The target is a tautomerase cis-CaaD-like domain-containing protein. Its site is a mostly helical surface, where glutamates flank a hydrophobic patch.

Target sequence: MPYWEIFTPENAFTPDDKEQLSEAITSIYVDYVNLPRFYVVVLFKDMPKETMYVGGKANNNFVRIRLDHIARQMETAEVRALMMTVAEEKLAPFIKERGYDWEIHIDETPMDLWRTQGLVPPPPESDMEKLWAKENRPIPYDVAAS

Starting design, an 80-residue minibinder: SLSRRRQLRRARRRIRRDLRDLYGRRARFAKRIYRKKVRLHGNENTLEARMAKKLYNDLPKGYPKRKKAQLKRAEKKYSQ

Predicted complex (target, then binder):
Amino acid sequence: MPYWEIFTPENAFTPDDKEQLSEAITSIYVDYVNLPRFYVVVLFKDMPKETMYVGGKANNNFVRIRLDHIARQMETAEVRALMMTVAEEKLAPFIKERGYDWEIHIDETPMDLWRTQGLVPPPPESDMEKLWAKENRPIPYDVAAS
Amino acid sequence: SLSRRRQLRRARRRIRRDLRDLYGRRARFAKRIYRKKVRLHGNENTLEARMAKKLYNDLPKGYPKRKKAQLKRAEKKYSQ
């Protein structure tokens, strides 16, 4: 479960932009980390003028991104730096290159505080995680037997 | 106009330079991490080494696409 919240100025992104950016974000986790596609959730939030403040002043040209990682923990400085580099490459065509100011940060949540459809997600790189990836949906299984 | 044509030429040069510099830095960064982790662990089986190798291999694919997109935007901006 990577969960991305993307706060933007009103109408910064068309529906096509959102679909393309969401796909670019999803590709990070599928191609680099082998997560099931459905683990990736991206929420876009349009912010009315004068609701985003930076340094105490309204900024109507600011994109603020926060996200949580649960299914994978990035335990070394190297993997975290690699992740930030890959994220910037995917985001830049929609944000930096369009002239927005922006900021991103990543939180990490313990995996045992996560449920999808009420199910316990399988361990990283387990056979059951691979099955969830293949089927692209959560599948009931016996957590104690797996 | 000649002014917009001059502005477009300047923008294209900046785009090419900045992207070359960025992607060169990213390639060296990815290669450094990959080499470090392979040396330390004797294999490529760490998450860091796998991600670094994939990033390094993907940069040549991403660079042309991103460059084309930026040059197209500059053409649109400075051509009336």

Two binder helices cover the target's Tyr32, Val79, Leu82 and Val86, while polar side chains reach its Glu78, Glu88, Glu89 and Glu97. All structures and binding changes here are computed, and none is confirmed by measurement. Each step edits the running best, initially the starting design.

## Step 1: Ile33 and Ala52

The edits are isoleucine 33 to asparagine in helix 1 and alanine 52 to valine in helix 2. Both original residues touch target Leu82, and Ile33 also meets Glu78.

The predicted effect on binding is strongly detrimental, and both edits are dropped. No reliable pose emerges. Polarity or crowding beside Leu82 could be responsible.

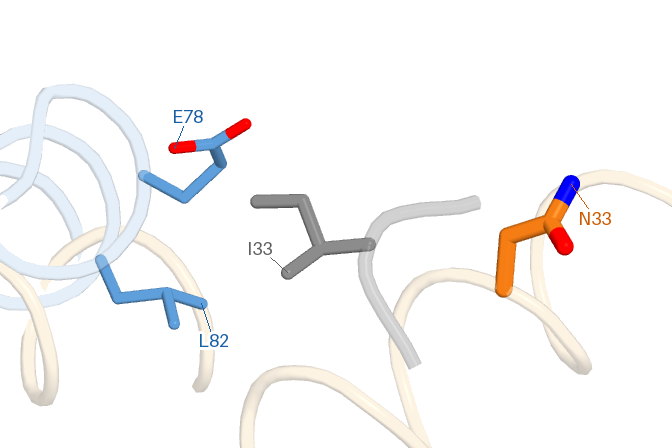
Isoleucine 33 to asparagine, overlaid on the earlier pose, with the old side chain gray, the new one orange, and target Glu78 and Leu82 blue. Each close-up shows one of several predicted models, with close polar atoms joined by dashes; the description keeps to bonds found in a majority of the models.

## Step 2: Met51

Methionine 51 to isoleucine changes a helix 2 residue lying against target Tyr32, Val79 and Leu82.

This variant is predicted to underperform the running best and is set aside. Its placement is uncertain, but a shorter, branched side chain may fit the patch less well than flexible methionine.

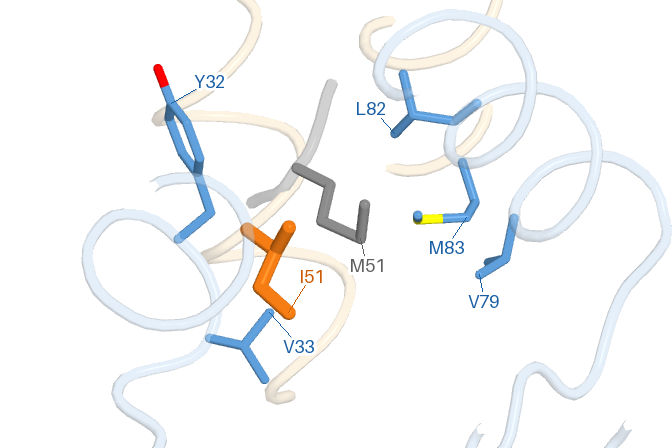
Methionine 51 to isoleucine, near target Tyr32, Val79, Leu82 and Met83.

## Step 3: Arg26 and Leu55

Arginine 26 to glutamate comes with leucine 55 to serine. In helix 1, Arg26 touches target Thr85 and forms a salt bridge with Glu88. In helix 2, Leu55 rests on target Thr85 and Val86.

The modeled complex is greatly destabilized, so neither edit stays. The new contacts are unresolved; charge repulsion and lost hydrophobic packing are both plausible causes.

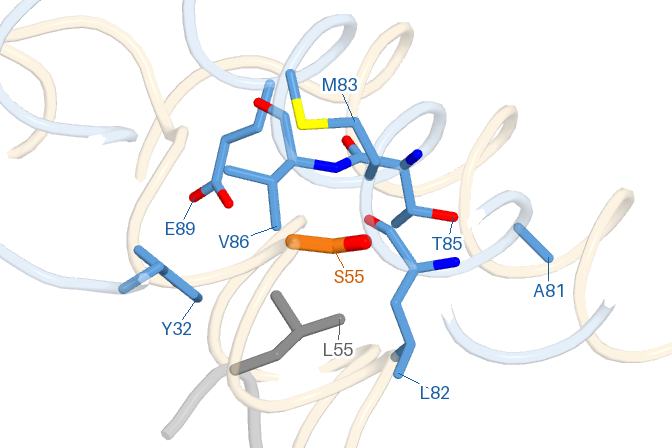
Leucine 55 to serine, overlaid on the earlier pose near target Leu82, Thr85 and Val86.

## Step 4: Lys54 and Leu59

Helix 2 receives lysine 54 to phenylalanine and leucine 59 to arginine. Lys54 lies against target Asp31 and Tyr32, while Leu59 has no consistent target partner.

Predicted binding deteriorates sharply, and the pair is discarded. The variant finds no dependable pose. Phenylalanine may suit the acidic Asp31 poorly, or arginine may disturb the binder's own packing.

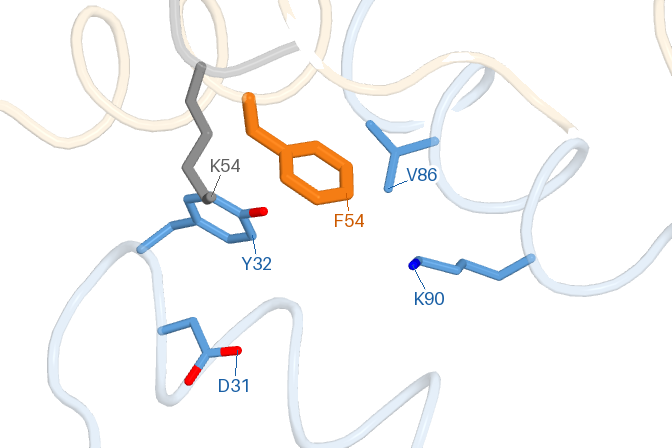
Lysine 54 to phenylalanine, near target Asp31 and Tyr32.

## Step 5: Phe29

Phenylalanine 29 to valine replaces a helix 1 ring that covers target Ala81 and Leu82.

The edit strongly disfavors modeled binding and is rejected. No new contacts can be assigned, but valine is probably too short to cover the same nonpolar surface.

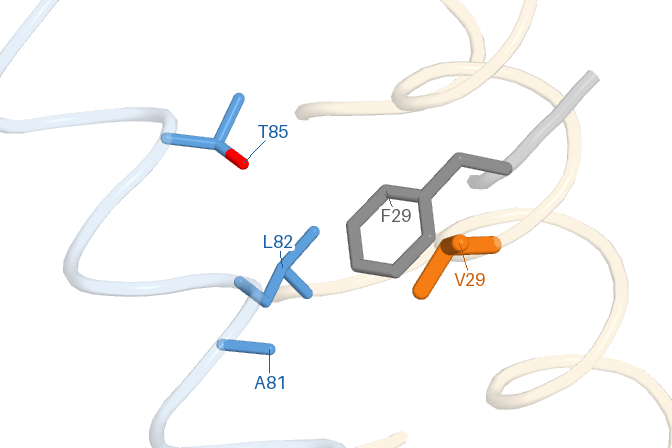
Phenylalanine 29 to valine, near target Ala81, Leu82 and Thr85.

## Step 6: Glu48 and Gln70

Glutamate 48 to asparagine and glutamine 70 to asparagine both fall in helix 2. Glu48 hydrogen-bonds to target Thr76 and touches Glu78 and Val79. Gln70 hydrogen-bonds to target Glu97.

What the pair does is greatly reduce predicted binding, so the running best stands. The pose is uncertain, though either shorter side chain might fail to reach its partner.

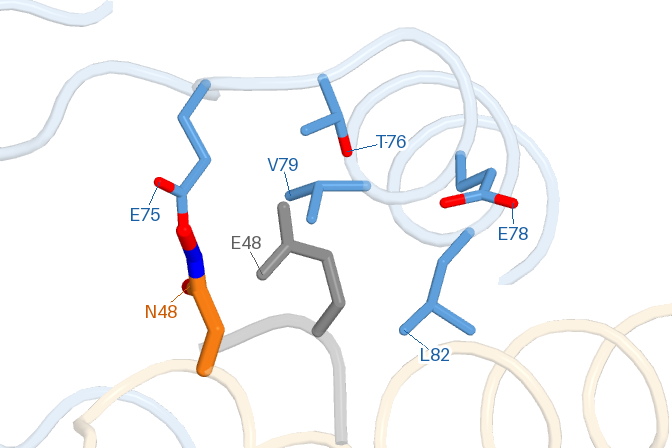
Glutamate 48 to asparagine, near target Thr76, Glu78 and Val79.

## Step 7: Ala52

Alanine 52 to leucine enlarges a side chain that sits against target Leu82.

The computed effect is highly detrimental, and alanine stays. No clear binding arrangement appears. There is probably little spare room here, which would also fit the valine in step 1.

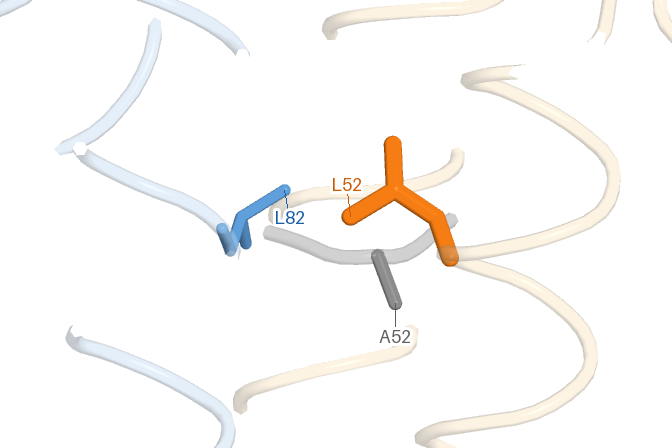
Alanine 52 to leucine, beside target Leu82.

## Step 8: Glu48 and Arg73

The edits are glutamate 48 to leucine and arginine 73 to asparagine. Glu48 hydrogen-bonds to target Thr76, while Arg73, far along helix 2, only grazes target Pro93 and Glu97.

This binder is predicted to fall far below the running best and is dropped. Its contacts are unresolved. Leucine cannot keep the Thr76 bond, but either edit could account for the loss.

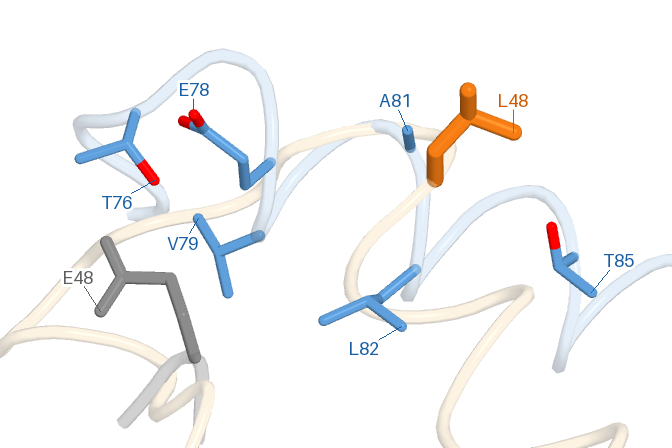
Glutamate 48 to leucine, overlaid on the earlier pose near target Thr76, Glu78 and Val79.

## Step 9: Arg26 and Gly62

Arginine 26 to aspartate accompanies glycine 62 to serine. Arg26 touches target Thr85 and pairs with Glu88, and Gly62 in helix 2 just brushes target Glu89.

The modeled complex is stabilized, and both edits enter the running best. Ser62 hydrogen-bonds to Glu89, while Asp26 keeps the Thr85 contact without the salt bridge. Binder Tyr23 stops packing against Glu89, and binder Glu48 comes close to the like-charged target Glu78. The new hydroxyl bond may outweigh these costs, though the edits are not tested separately.

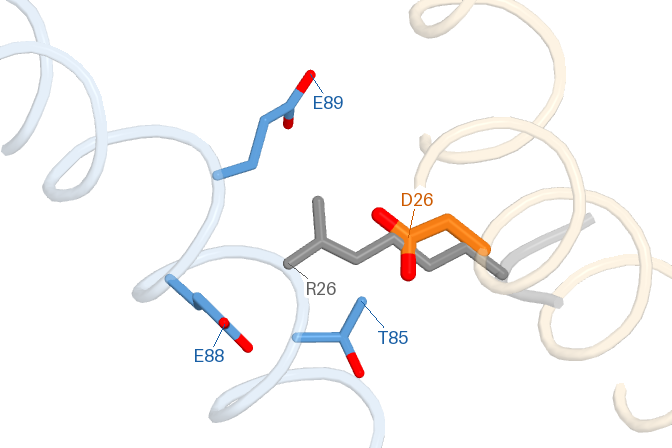
Arginine 26 to aspartate, near target Thr85, Glu88 and Glu89.

## Step 10: Lys37

Lysine 37 to tyrosine changes a helix 1 residue that lies against target Glu78 and forms a salt bridge with it.

Predicted binding improves, and Tyr37 is carried forward. It both touches and hydrogen-bonds to Glu78. Binder Met51 gains target Met83, and binder Arg73 bonds to the backbone of target Glu97. Binder Glu48 loses its packing against Thr76 and its close approach to Glu78. The ring probably offers a broader, firmer surface while its hydroxyl still serves the carboxylate.

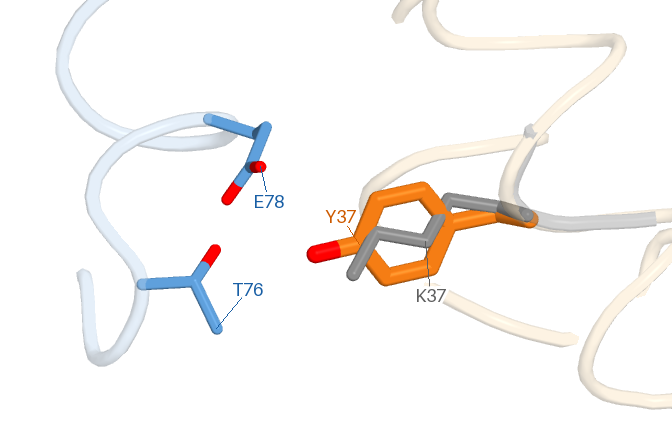
Lysine 37 to tyrosine, near target Thr76 and Glu78.

## Step 11: Phe29 and Tyr37

The edits are phenylalanine 29 to alanine and tyrosine 37 to phenylalanine. Phe29 covers target Ala81 and Leu82, and Tyr37 bonds to target Glu78.

Together they strongly disfavor computed binding, and neither is kept. No trustworthy pose results. Shrinking position 29 echoes step 5, but losing the tyrosine hydroxyl may also contribute.

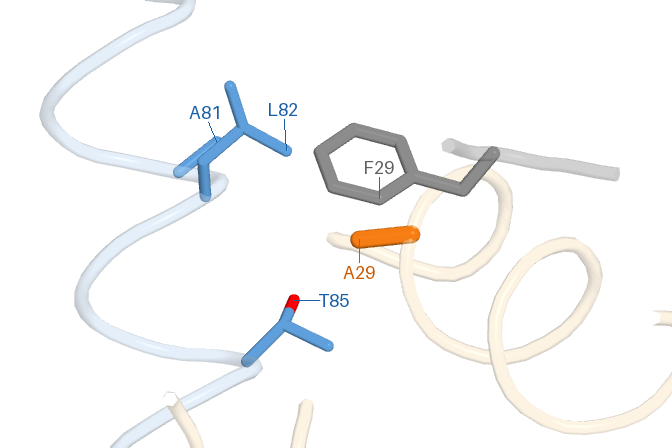
Phenylalanine 29 to alanine, overlaid on the earlier pose near target Ala81, Leu82 and Thr85.

## Step 12: Phe29 and Ala52

Phenylalanine 29 to tyrosine is paired with alanine 52 to arginine. The original residues meet target Leu82 from different helices.

The pair reduces predicted binding severely and is discarded. The binder's placement is unclear. A bulky, charged arginine probably fits poorly where leucine already costs so much, so tyrosine's own effect remains unknown.

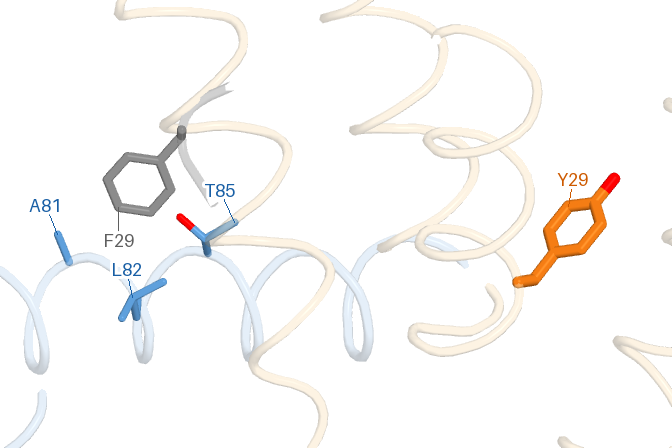
Phenylalanine 29 to tyrosine, overlaid on the earlier pose near target Ala81, Leu82 and Thr85.

## Step 13: Arg50 and Arg73

Helix 2 receives arginine 50 to glutamate and arginine 73 to proline. Arg50 pairs with target Glu125. Arg73 now holds target Glu97 by a salt bridge and a backbone hydrogen bond, close to the like-charged Arg98.

The expected effect on binding is very unfavorable, and both arginines stay. No pose is reliable. Glutamate could repel Glu125, while proline lacks arginine's donors and could distort the helix.

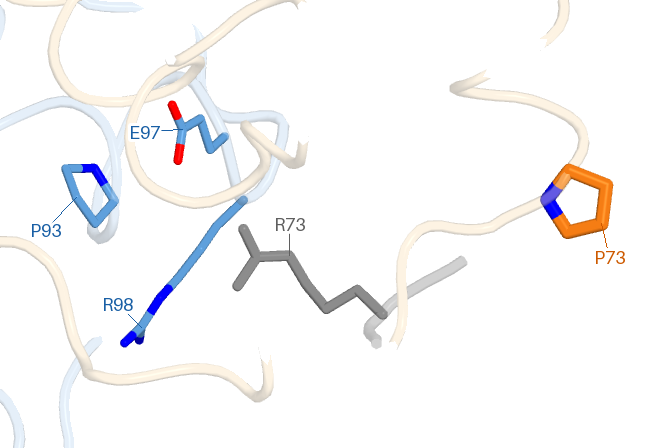
Arginine 73 to proline, overlaid on the earlier pose near target Pro93, Glu97 and Arg98.

## Step 14: Pro64

Proline 64 to lysine alters a helix 2 residue with no lasting target contact.

The variant is predicted to underperform the running best by a wide margin and is rejected. It has no settled pose, and contacts do not explain the loss. Proline may help set the binder's local shape.

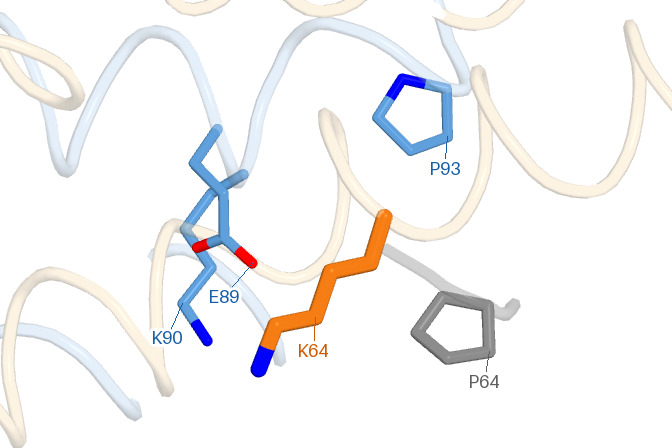
Proline 64 to lysine, overlaid on the earlier pose with target Glu89, Lys90 and Pro93.

## Step 15: Leu19

Leucine 19 to phenylalanine changes a helix 1 residue in marginal contact with target Glu97.

The modeled complex is about as stable as before, and the edit is not adopted. Phe19 likewise only skims Glu97. Binder Ile33 gains contact with target Leu82, while binder Asp26 loses Thr85 and Gln70 loses its bond to Glu97. The position seems peripheral enough to tolerate a ring.

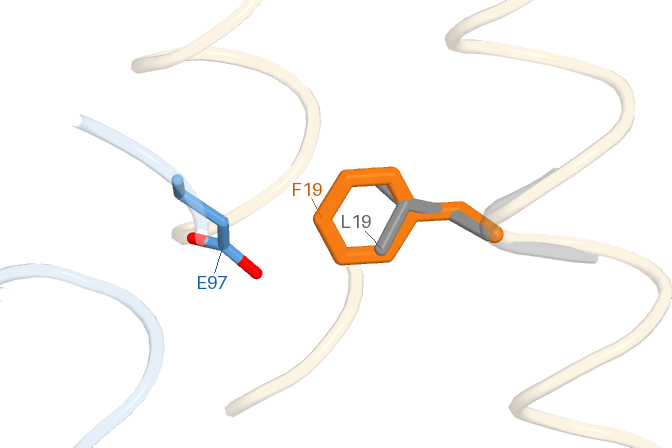
Leucine 19 to phenylalanine, with target Glu97.

## Step 16: Arg66

Arginine 66 to asparagine replaces a helix 2 residue that lies across target Pro93 and forms a salt bridge with Glu97.

Computed binding deteriorates greatly, so arginine stays. The new contacts cannot be determined, but short, neutral asparagine probably lacks the reach and charge this acidic edge favors.

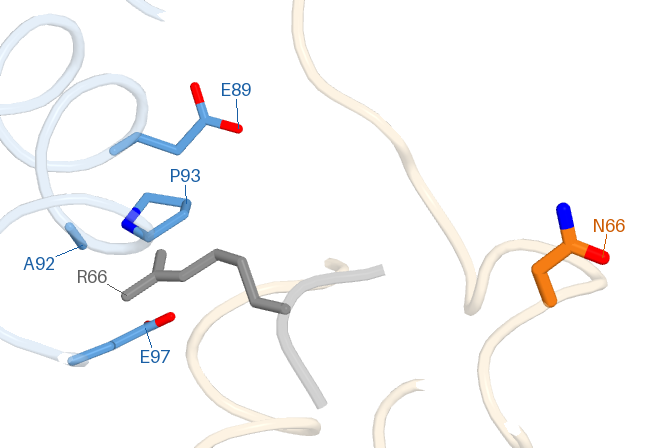
Arginine 66 to asparagine, overlaid on the earlier pose near target Glu89, Pro93 and Glu97.

## Step 17: Arg25 and Arg73

The edits are arginine 25 to asparagine and arginine 73 to tyrosine. Arg25 in helix 1 lightly touches target Glu88, and Arg73 engages the side chain and backbone of target Glu97.

The pair strongly disfavors predicted binding and is dropped. Asn25 has no regular partner, Tyr73 rests on target Arg98, and binder Glu48 regains packing against Thr76. Losing the hold on Glu97 is a likely cause, although both edits remove positive charge near an acidic surface.

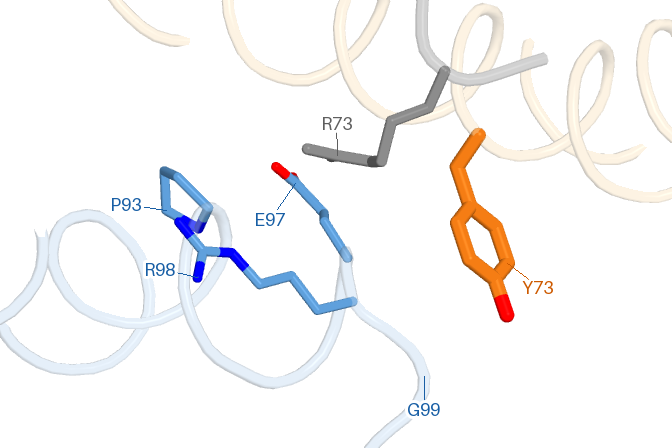
Arginine 73 to tyrosine, near target Pro93, Glu97 and Arg98.

## Step 18: Gln70

Glutamine 70 to methionine changes a residue that touches and hydrogen-bonds to target Glu97.

The edit basically leaves predicted binding as it was, and the running best keeps glutamine. Met70 lies against Glu97 without the bond. Elsewhere, binder Glu48 packs against target Thr76, Met51 reaches target Met74, and Asp58 bonds to target Tyr32. These gains may offset the loss.

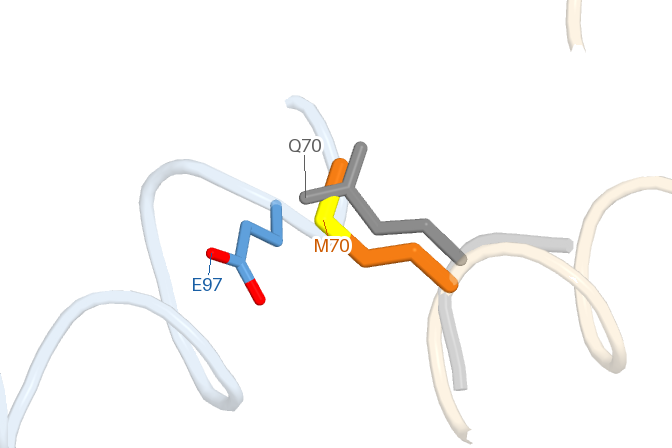
Glutamine 70 to methionine, beside target Glu97.

## Step 19: Asp26 and Gln70

Aspartate 26 to arginine is combined with glutamine 70 to methionine. Asp26 touches target Thr85, and Gln70 bonds to target Glu97.

The predicted effect on binding is strongly favorable, and both edits are kept. Arg26 lies along Thr85 and forms salt bridges with target Glu88 and Glu89, while Met70 rests on Glu97. Binder Phe29 gains Thr85, Ile33 gains Leu82 and Asp58 bonds to Tyr32, but Ser62 loses its bond to Glu89.

Since Met70 alone is neutral, the gain points to Arg26, at least alongside methionine, probably because its charge complements the glutamates. Step 9 may therefore have improved despite its aspartate.

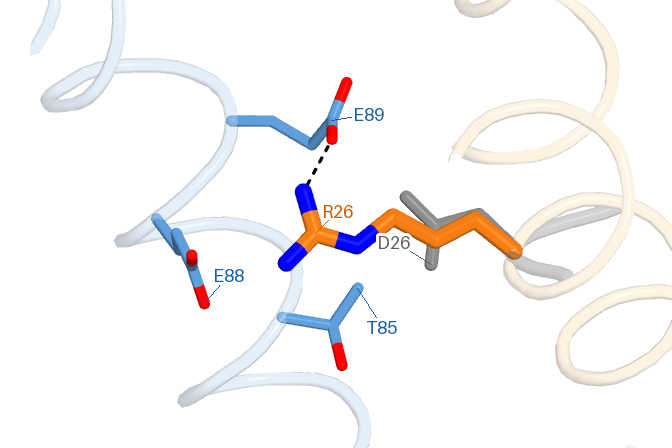
Aspartate 26 to arginine, near target Thr85, Glu88 and Glu89.

## The overall best

The step 19 design is the overall best, with predicted binding far better than the start. It carries lysine 37 to tyrosine, glycine 62 to serine and glutamine 70 to methionine, with the original Arg26 restored.

Final sequence: SLSRRRQLRRARRRIRRDLRDLYGRRARFAKRIYRKYVRLHGNENTLEARMAKKLYNDLPKSYPKRKKAMLKRAEKKYSQ

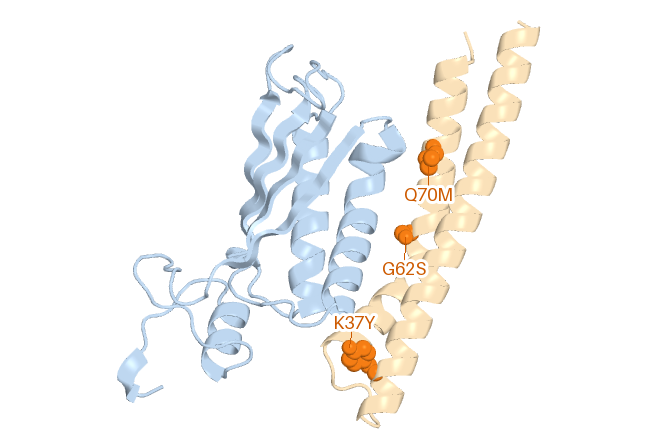
The final complex, with the target pale blue, the binder pale orange, and side chains that differ from the start as orange spheres.

## What the target wants

The predictions favor a closely fitted hydrophobic center around target Leu82, with a large ring at binder position 29, flexible methionine at 51 and small alanine at 52. Binder Ile33 and Leu55 complete this surface, though they are only edited in pairs.

Around that center, they favor long, positive side chains facing the target's glutamates: Arg26 at Glu88 and Glu89, Arg66 at Glu89 and Glu97, and Arg73 at Glu97. At target Glu78, tyrosine is preferred to lysine at position 37, while binder Lys36 supplies a salt bridge. Binder Glu48, Asp58 and Tyr63 add hydrogen bonds to target Thr76, Tyr32 and Glu89, respectively. Position 19 tolerates phenylalanine, and position 70 tolerates methionine.

The predictions argue against shrinking Phe29, putting a branched residue in place of Met51, enlarging Ala52 or trading Arg66 for a short, neutral side chain. They also favor keeping Pro64, even though it has no stable contact with the target.